Variants of a minibinder against uroporphyrin-III C-methyltransferase

The binder covers a surface of uroporphyrin-III C-methyltransferase from Gammaproteobacteria that comprises one face of a long helix, a neighbouring strand, a shorter helix and the adjoining loops. The surface is largely hydrophobic, with polar and charged residues interspersed. All structures and binding outcomes described here come from computation, and none has been measured.

Target sequence: MDTDMRVLLVDRHSARLSTLRAVIEQAGFEVVDVLDEDADLYAAVDRHAPDAIVVGAESPSRDVLEDLATFGERYPKPLLMLSSKDDRRLMAQASEAGISAYVMEGLSPALVRSLVDVAMRQYQQMESLKRELAETRETLADRQVVNRAKCLLMERSAISEKQAYTRLRKTAMDRGLPLPEIARQLMVHAANE

Starting binder sequence: MSSEEEVIRELARLSHRLAEAYPKGDREEFEKVEEEFERLAKENPEVADFARYYMAKLEALMR

Modelled complex:
Amino acid sequence: MDTDMRVLLVDRHSARLSTLRAVIEQAGFEVVDVLDEDADLYAAVDRHAPDAIVVGAESPSRDVLEDLATFGERYPKPLLMLSSKDDRRLMAQASEAGISAYVMEGLSPALVRSLVDVAMRQYQQMESLKRELAETRETLADRQVVNRAKCLLMERSAISEKQAYTRLRKTAMDRGLPLPEIARQLMVHAANE
Amino acid sequence: MSSEEEVIRELARLSHRLAEAYPKGDREEFEKVEEEFERLAKENPEVADFARYYMAKLEALMR
């Protein structure tokens, strides 16, 4: 019928574990493993390759949040938190830990499913925006450094802008490097002179 | 006042509008959508934390 989203659950060692699992399974997700805060998160992710990690916690320890923050920097899948509390301090801590979405525990399974689905789309949107922004900023910086290199060549060699640009392109072609990289090298050498 | 399906649809729609406003640098549109998100959160307590959390993360990205 389709591909179920595979979820790794992480929860403090507590009586809530079976309830959280049931909510997630009733929402239609496949729970591939359940970890307490002492488990090796990296090993479990390597073993199961989940689509998302769900952290269920009323009040996760500082150590757990620090582990998640470190993990989240390298893990290319969303980290989602299910919490029983409307707690602004916990939300701020989750944000600092790199949690992608914060969902209230105790909602109906259908609503949990819908919010997780929205969270997955929001995660992809955010990653796409980050990539697009980085590419745009890199492109603008590239243009600026090439323009500066052209101006430098025009001044030092008393040549036209077209001649300066042609020289830069030829050098890039000869060295097998992108044009902005040649410009950057030129600007670095000029600064050292 | 909104059904759950309608609330979810609005969350997705507002998220998309924010994603469109960001590359354009359209600060007015961004602020309008922020107001709509906050209104949605106030009217629908069950999704308030979800909505406000997403908005806060997107605001950090926009800086």

The binder has 63 residues and meets the target through its first and third helices. Helix 1 runs along the long target helix from L111 to L133. Helix 3 touches the same helix and also reaches the target strand (A101 to M104), the shorter helix (M91, A94 and S95) and the loop residue D86. Each mutant is made from and compared with the baseline, the best design up to that point.

1. D49T is predicted to stabilize the complex. In the starting design, D49 on binder helix 3 lies against target M91, M104 and D86, which brings negative charges close together. Threonine hydrogen-bonds to D86, stays against M104 and touches Y102 in place of M91. The gain probably comes from replacing a repelling carboxylate with a neutral hydrogen-bond donor, and D49T enters the baseline.

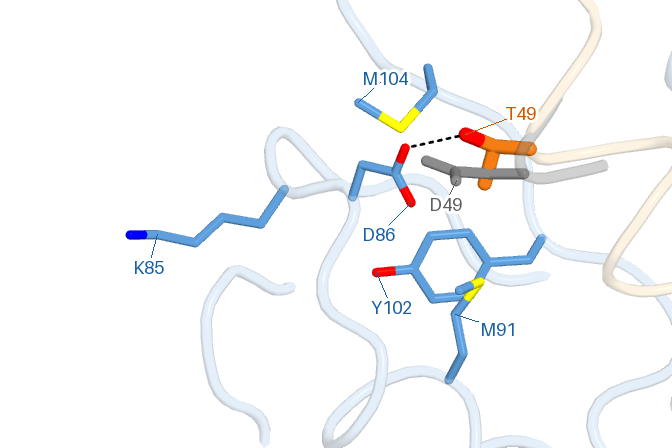
D49T, with the old side chain in gray, the new one in orange, and target residues including D86, M91, Y102 and M104 in blue. The close-ups each come from a single predicted structure, whose polar contacts are dashed; the text goes by what most predictions agree on, which may be fewer bonds.

2. P23L/Y54Q/R63D outperforms the baseline in silico. On binder helix 1, P23 touches only target L129, whereas leucine extends to M126 and K130 as well, plausibly burying more nonpolar surface. On helix 3, Y54 rests on target Q122 and hydrogen-bonds to Q125, while Q54 bonds to Q122. At the binder's C terminus, R63D removes a marginal contact with target R137. Nearby contacts also shift, with binder A12 now reaching target V118 and binder F50 leaving Q122. The gain cannot be assigned to any one change, and all three are carried forward.

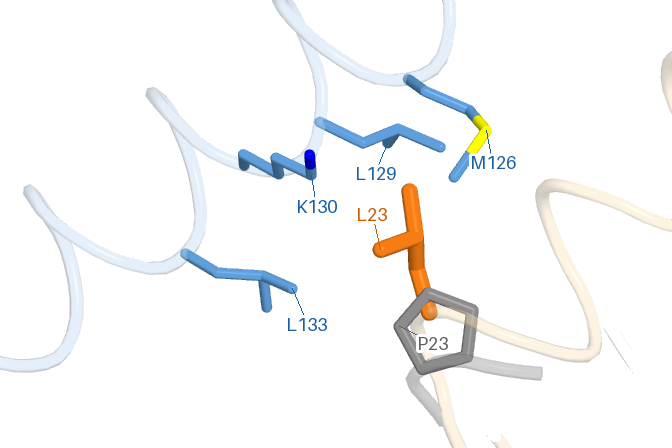
P23L near target M126, L129, K130 and L133, with the old binder superposed on the new pose.

3. A19L/E20K/Y53Q gives a large predicted loss, and no reliable bound arrangement emerges. In the baseline, Y53 on binder helix 3 sits among target M91, A94, S95, I99, A101 and Y102 and hydrogen-bonds to the backbone of A94, S95 and I99. On helix 1, A19 lies against target Q122 and M126, while E20 only grazes Q125 and L129. Removing the aromatic ring is a plausible cause, although crowding by the larger residue at 19 or the charge reversal at 20 may contribute.

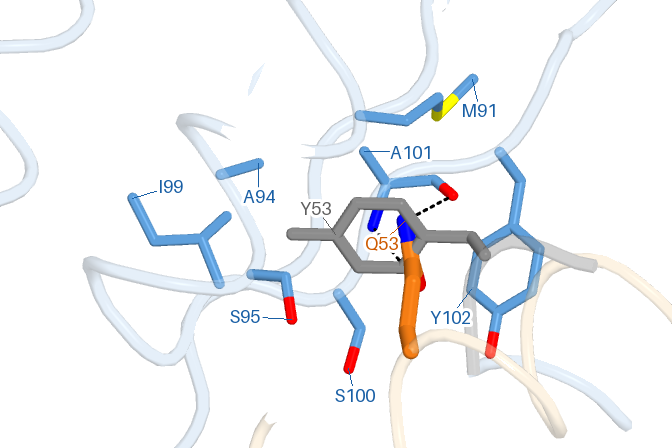
Y53Q among target M91, A94, S95 and I99 to Y102.

4. L11Y/H16A/T49K is expected to be a much weaker binder and cannot be placed on the target with confidence. On binder helix 1, the baseline's L11 sits at the edge of target L115 and V118, and H16 hydrogen-bonds to Q125. Alanine removes that polar side chain, and tyrosine may be too bulky at 11. Lysine at 49 could in principle pair with target D86, but it is much longer than threonine, and the complementary charge does not rescue this combination.

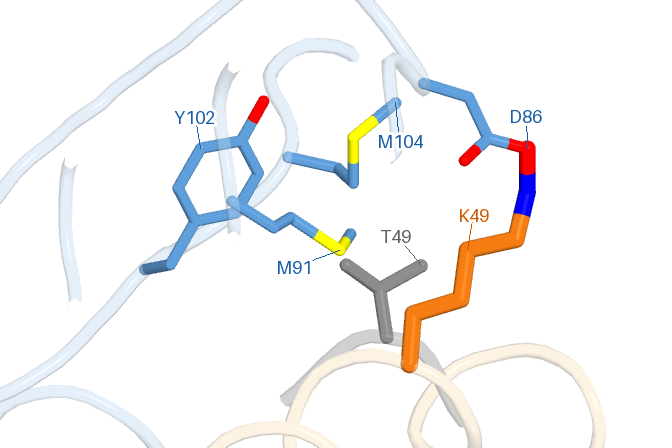
T49K beside target D86, M91, Y102 and M104.

5. H16Y/Y53V underperforms in silico. Binder Y16 still rests on target Q125 and keeps a backbone hydrogen bond to it, but lacks the side-chain bond made by histidine. V53 retains target M91, I99 and Y102 while losing A94, S95, A101 and the tyrosine's bonds to the target backbone. Valine appears too short to span this pocket, though either change may contribute to the loss.

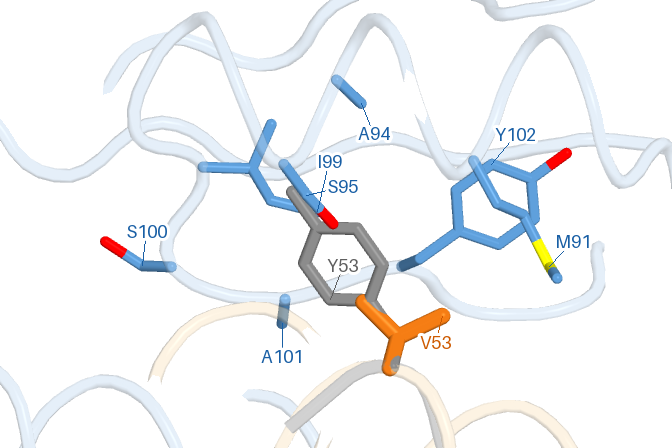
Y53V with target M91, A94, S95 and I99 to Y102.

6. Y53L alone is predicted to destabilize the complex severely. Leucine preserves most of the tyrosine's neighbours, touching target M91, S95, I99, A101 and Y102, but makes none of its hydrogen bonds to the backbone. Binder F50 also slips from target V103 toward A101. Hydrophobic filling therefore seems insufficient here, and the pocket probably favors a flat ring that presents a hydroxyl to exposed backbone groups.

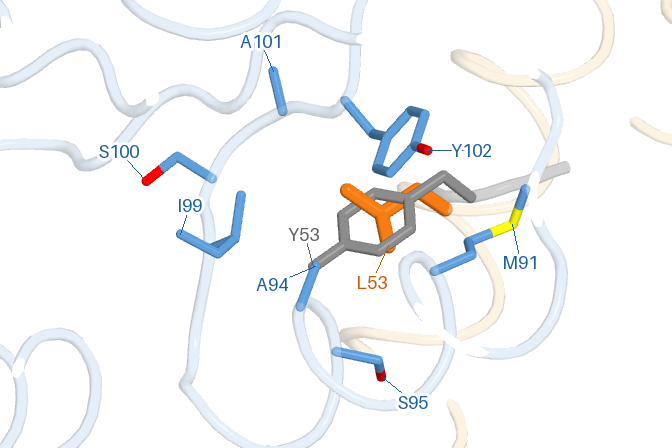
Y53L surrounded by target M91, A94, S95 and I99 to Y102.

7. For V47W/T49Y/F50L, the predicted loss is large, leaving no dependable model of the complex. All three changes lie on binder helix 3. In the baseline, V47 touches target L111, T49 bonds to D86, and F50 occupies a hydrophobic patch formed by V103, L115, V118 and A119. Large aromatics at 47 and 49 may hold the helix away from the target, while leucine may underfill the patch. These effects cannot be separated.

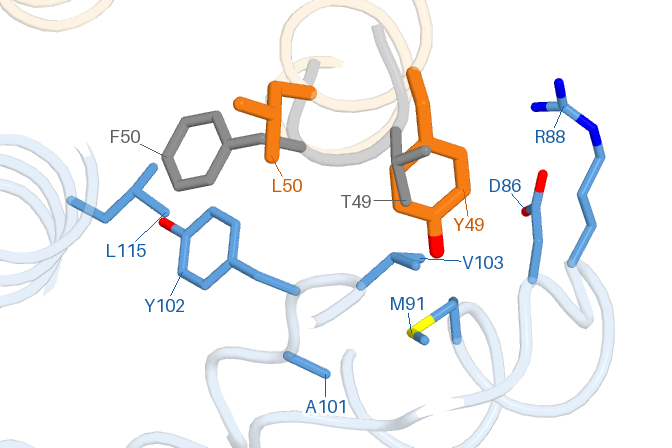
F50L and T49Y near target D86, R88, M91, A101 to V103, and L115.

8. I8L/F50Y/Y53L underperforms by a wide margin in silico, and its binding mode is unresolved. The baseline's I8, on binder helix 1, contacts target L111, S114 and L115, and leucine alters the branching at that site. F50Y adds a hydroxyl to a side chain with nonpolar surroundings. Because Y53L alone already gives a large predicted loss, this mutant says little about the other two changes.

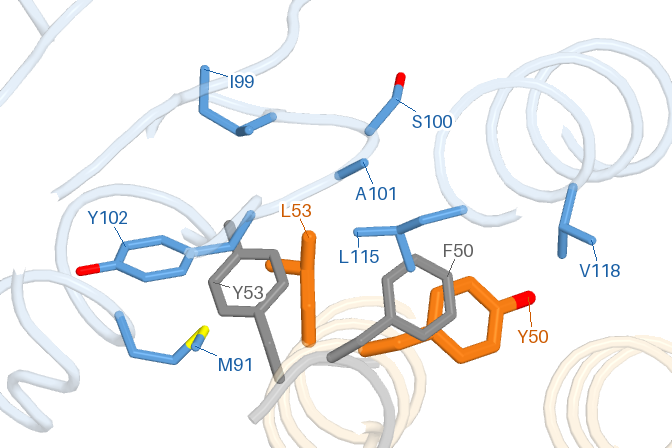
Y53L and F50Y with target M91, I99 to Y102, L115 and V118.

9. E20M/Y53I is predicted to destabilize the complex greatly, with no trustworthy placement of the binder. Binder E20 is peripheral in the baseline, so suspicion falls mainly on position 53, where isoleucine has neither a ring nor a group that can bond to the target backbone. That reading agrees with Y53L, although an effect of E20M is not excluded.

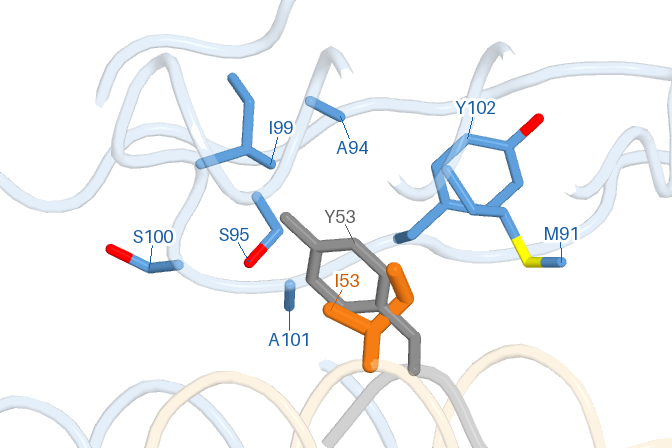
Y53I beside target M91, A94, S95 and I99 to Y102.

10. F50D is expected to be a far weaker binder, and this single change is enough to leave the bound geometry uncertain. Phenylalanine bridges V103 on the target strand and L115, V118 and A119 on the long helix. Aspartate would leave much of that space empty and bury a charge among nonpolar side chains, which likely explains the result.

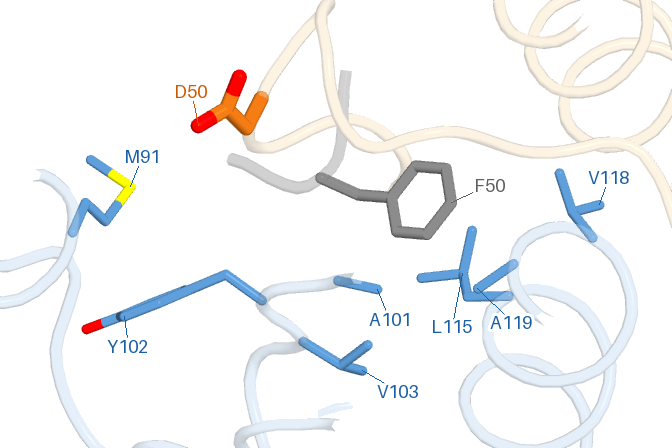
F50D, superposed on the earlier design's pose, near target residues including V103, L115, V118 and A119.

11. Y53S produces a predicted loss. Serine touches only target M91 and Y102, and it bonds to the backbone of Y102 in place of A94, S95 and I99. Much of the pocket is presumably left vacant. The loss is nevertheless milder than with leucine, so the penalty does not simply follow side-chain size, and the new hydrogen bond may offer partial compensation.

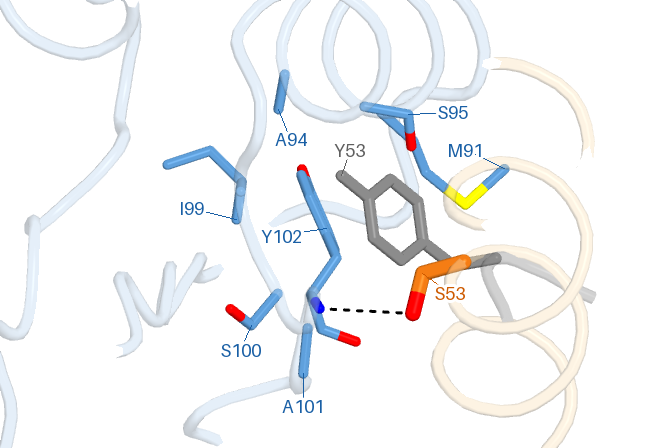
Y53S among target M91, A94, S95 and I99 to Y102.

12. I8Q/Y53H strongly underperforms in silico. Binder Q8 keeps target S114 but loses L111 and L115, the leucines that suit a nonpolar partner. H53 retains much of the pocket and hydrogen-bonds to target S95 and the backbone of Y102, yet it does not reproduce the tyrosine's backbone bonds. The shorter ring at 53 and the polar residue at 8 may both be costly. The baseline remains mutant 2.

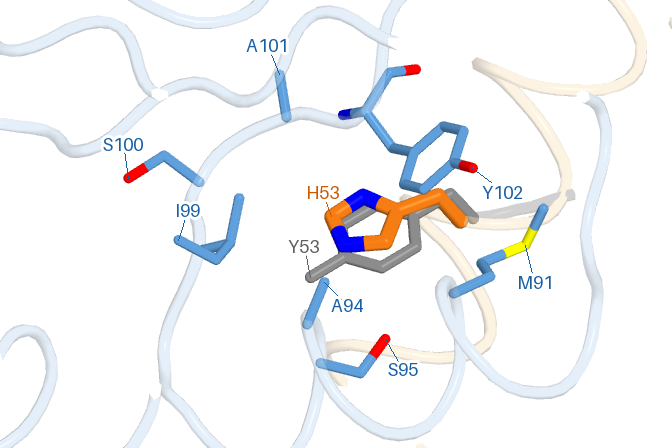
Y53H with target M91, A94, S95 and I99 to Y102.

13. A12N/Q54Y yields a predicted gain. On binder helix 1, A12 touches only target V118, while asparagine keeps that contact and also lies against and hydrogen-bonds to R121. Q54Y restores the starting tyrosine, exchanging a hydrogen bond to target Q122 for packing against it, and binder S15 regains its side-chain bond to Q122. Either the amide's pairing with arginine or the restored ring could account for the gain. Both changes enter the baseline.

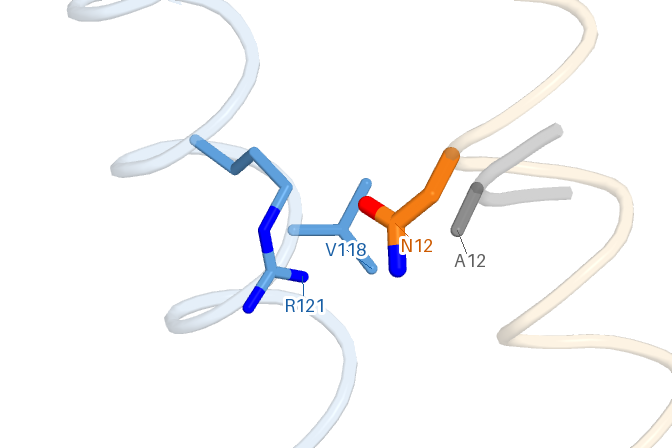
A12N beside target V118 and R121.

14. Y53D is predicted to destabilize the complex sharply relative to the new baseline. Aspartate makes only glancing contact with target S95, S100, A101 and Y102, forfeiting both the tyrosine's packing and its backbone bonds. A short, charged side chain is probably poorly suited to a site lined by nonpolar groups and backbone carbonyls. Helix 1 is affected too, as binder Y22 and L23 lose contact with target M126.

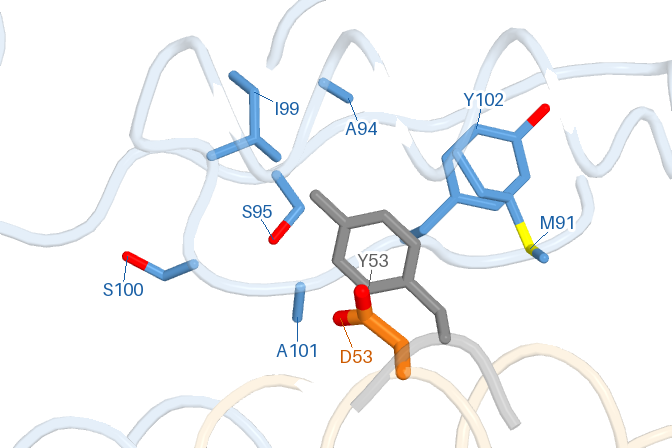
Y53D near target M91, A94, S95 and I99 to Y102.

15. A19M/L23Q is expected to be a weaker binder. On binder helix 1, A19 only skims target M126 and L129, whereas methionine lies against Q125 and M126. Q23 keeps target L129 and gains a hydrogen bond to E132, but gives up the leucine's contacts with M126 and K130. Further along the helix, binder I8, N12 and H16 lose packing against target V118, R121 and Q125, respectively. The new contacts apparently fail to offset those lost, and neither change is kept.

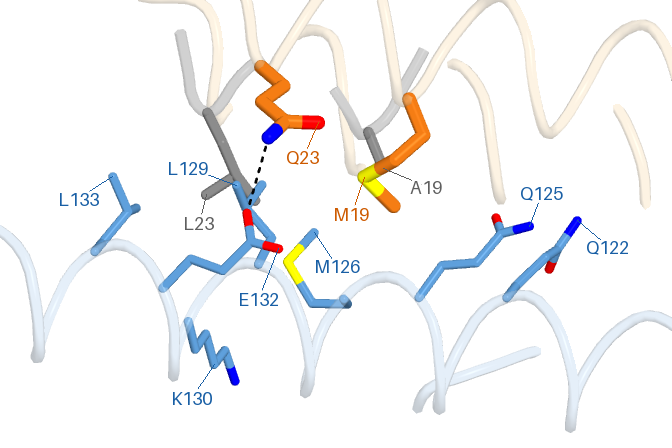
L23Q and A19M along target residues including Q125, M126, L129, K130 and E132.

The best design overall is mutant 13, which differs from the start by A12N/P23L/D49T/R63D. It is expected to be a much stronger binder than the starting design, and its interface is modelled with confidence.

Final binder sequence: MSSEEEVIRELNRLSHRLAEAYLKGDREEFEKVEEEFERLAKENPEVATFARYYMAKLEALMD

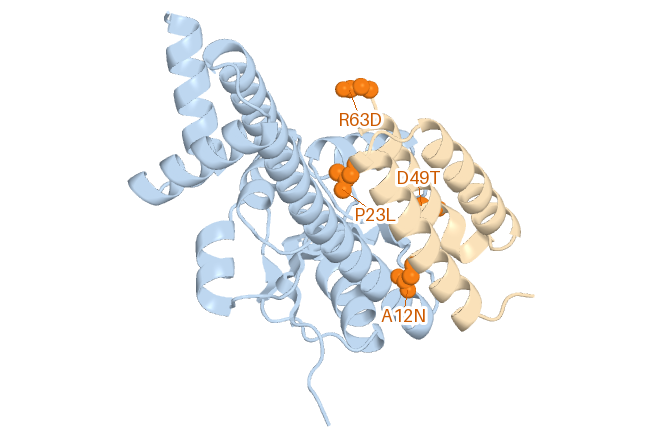
The whole final complex, with the target in pale blue, the binder in pale orange and the side chains that differ from the start as orange spheres.

The predictions favor an interface anchored by aromatic residues on binder helix 3. Tyrosine at 53 fills the pocket between the target's shorter helix and strand while bonding to the backbone, and every mutant that replaces it underperforms in silico. Phenylalanine at 50 covers the hydrophobic patch around target V103 and L115. Beside them, position 49 is best served by a small, neutral hydrogen-bond donor facing target D86.

The remaining preferences are less certain because they rest on combined changes. The models favor isoleucine at 8 and leucine at 23 against the long target helix, asparagine at 12 toward target R121, and tyrosine at 54 against target Q122. They disfavor negative charge at binder positions 49, 50 and 53, as well as aliphatic or smaller polar substitutes for Y53. Added bulk at 11, 19, 47 or 49 appears only in combinations with predicted losses and warrants caution.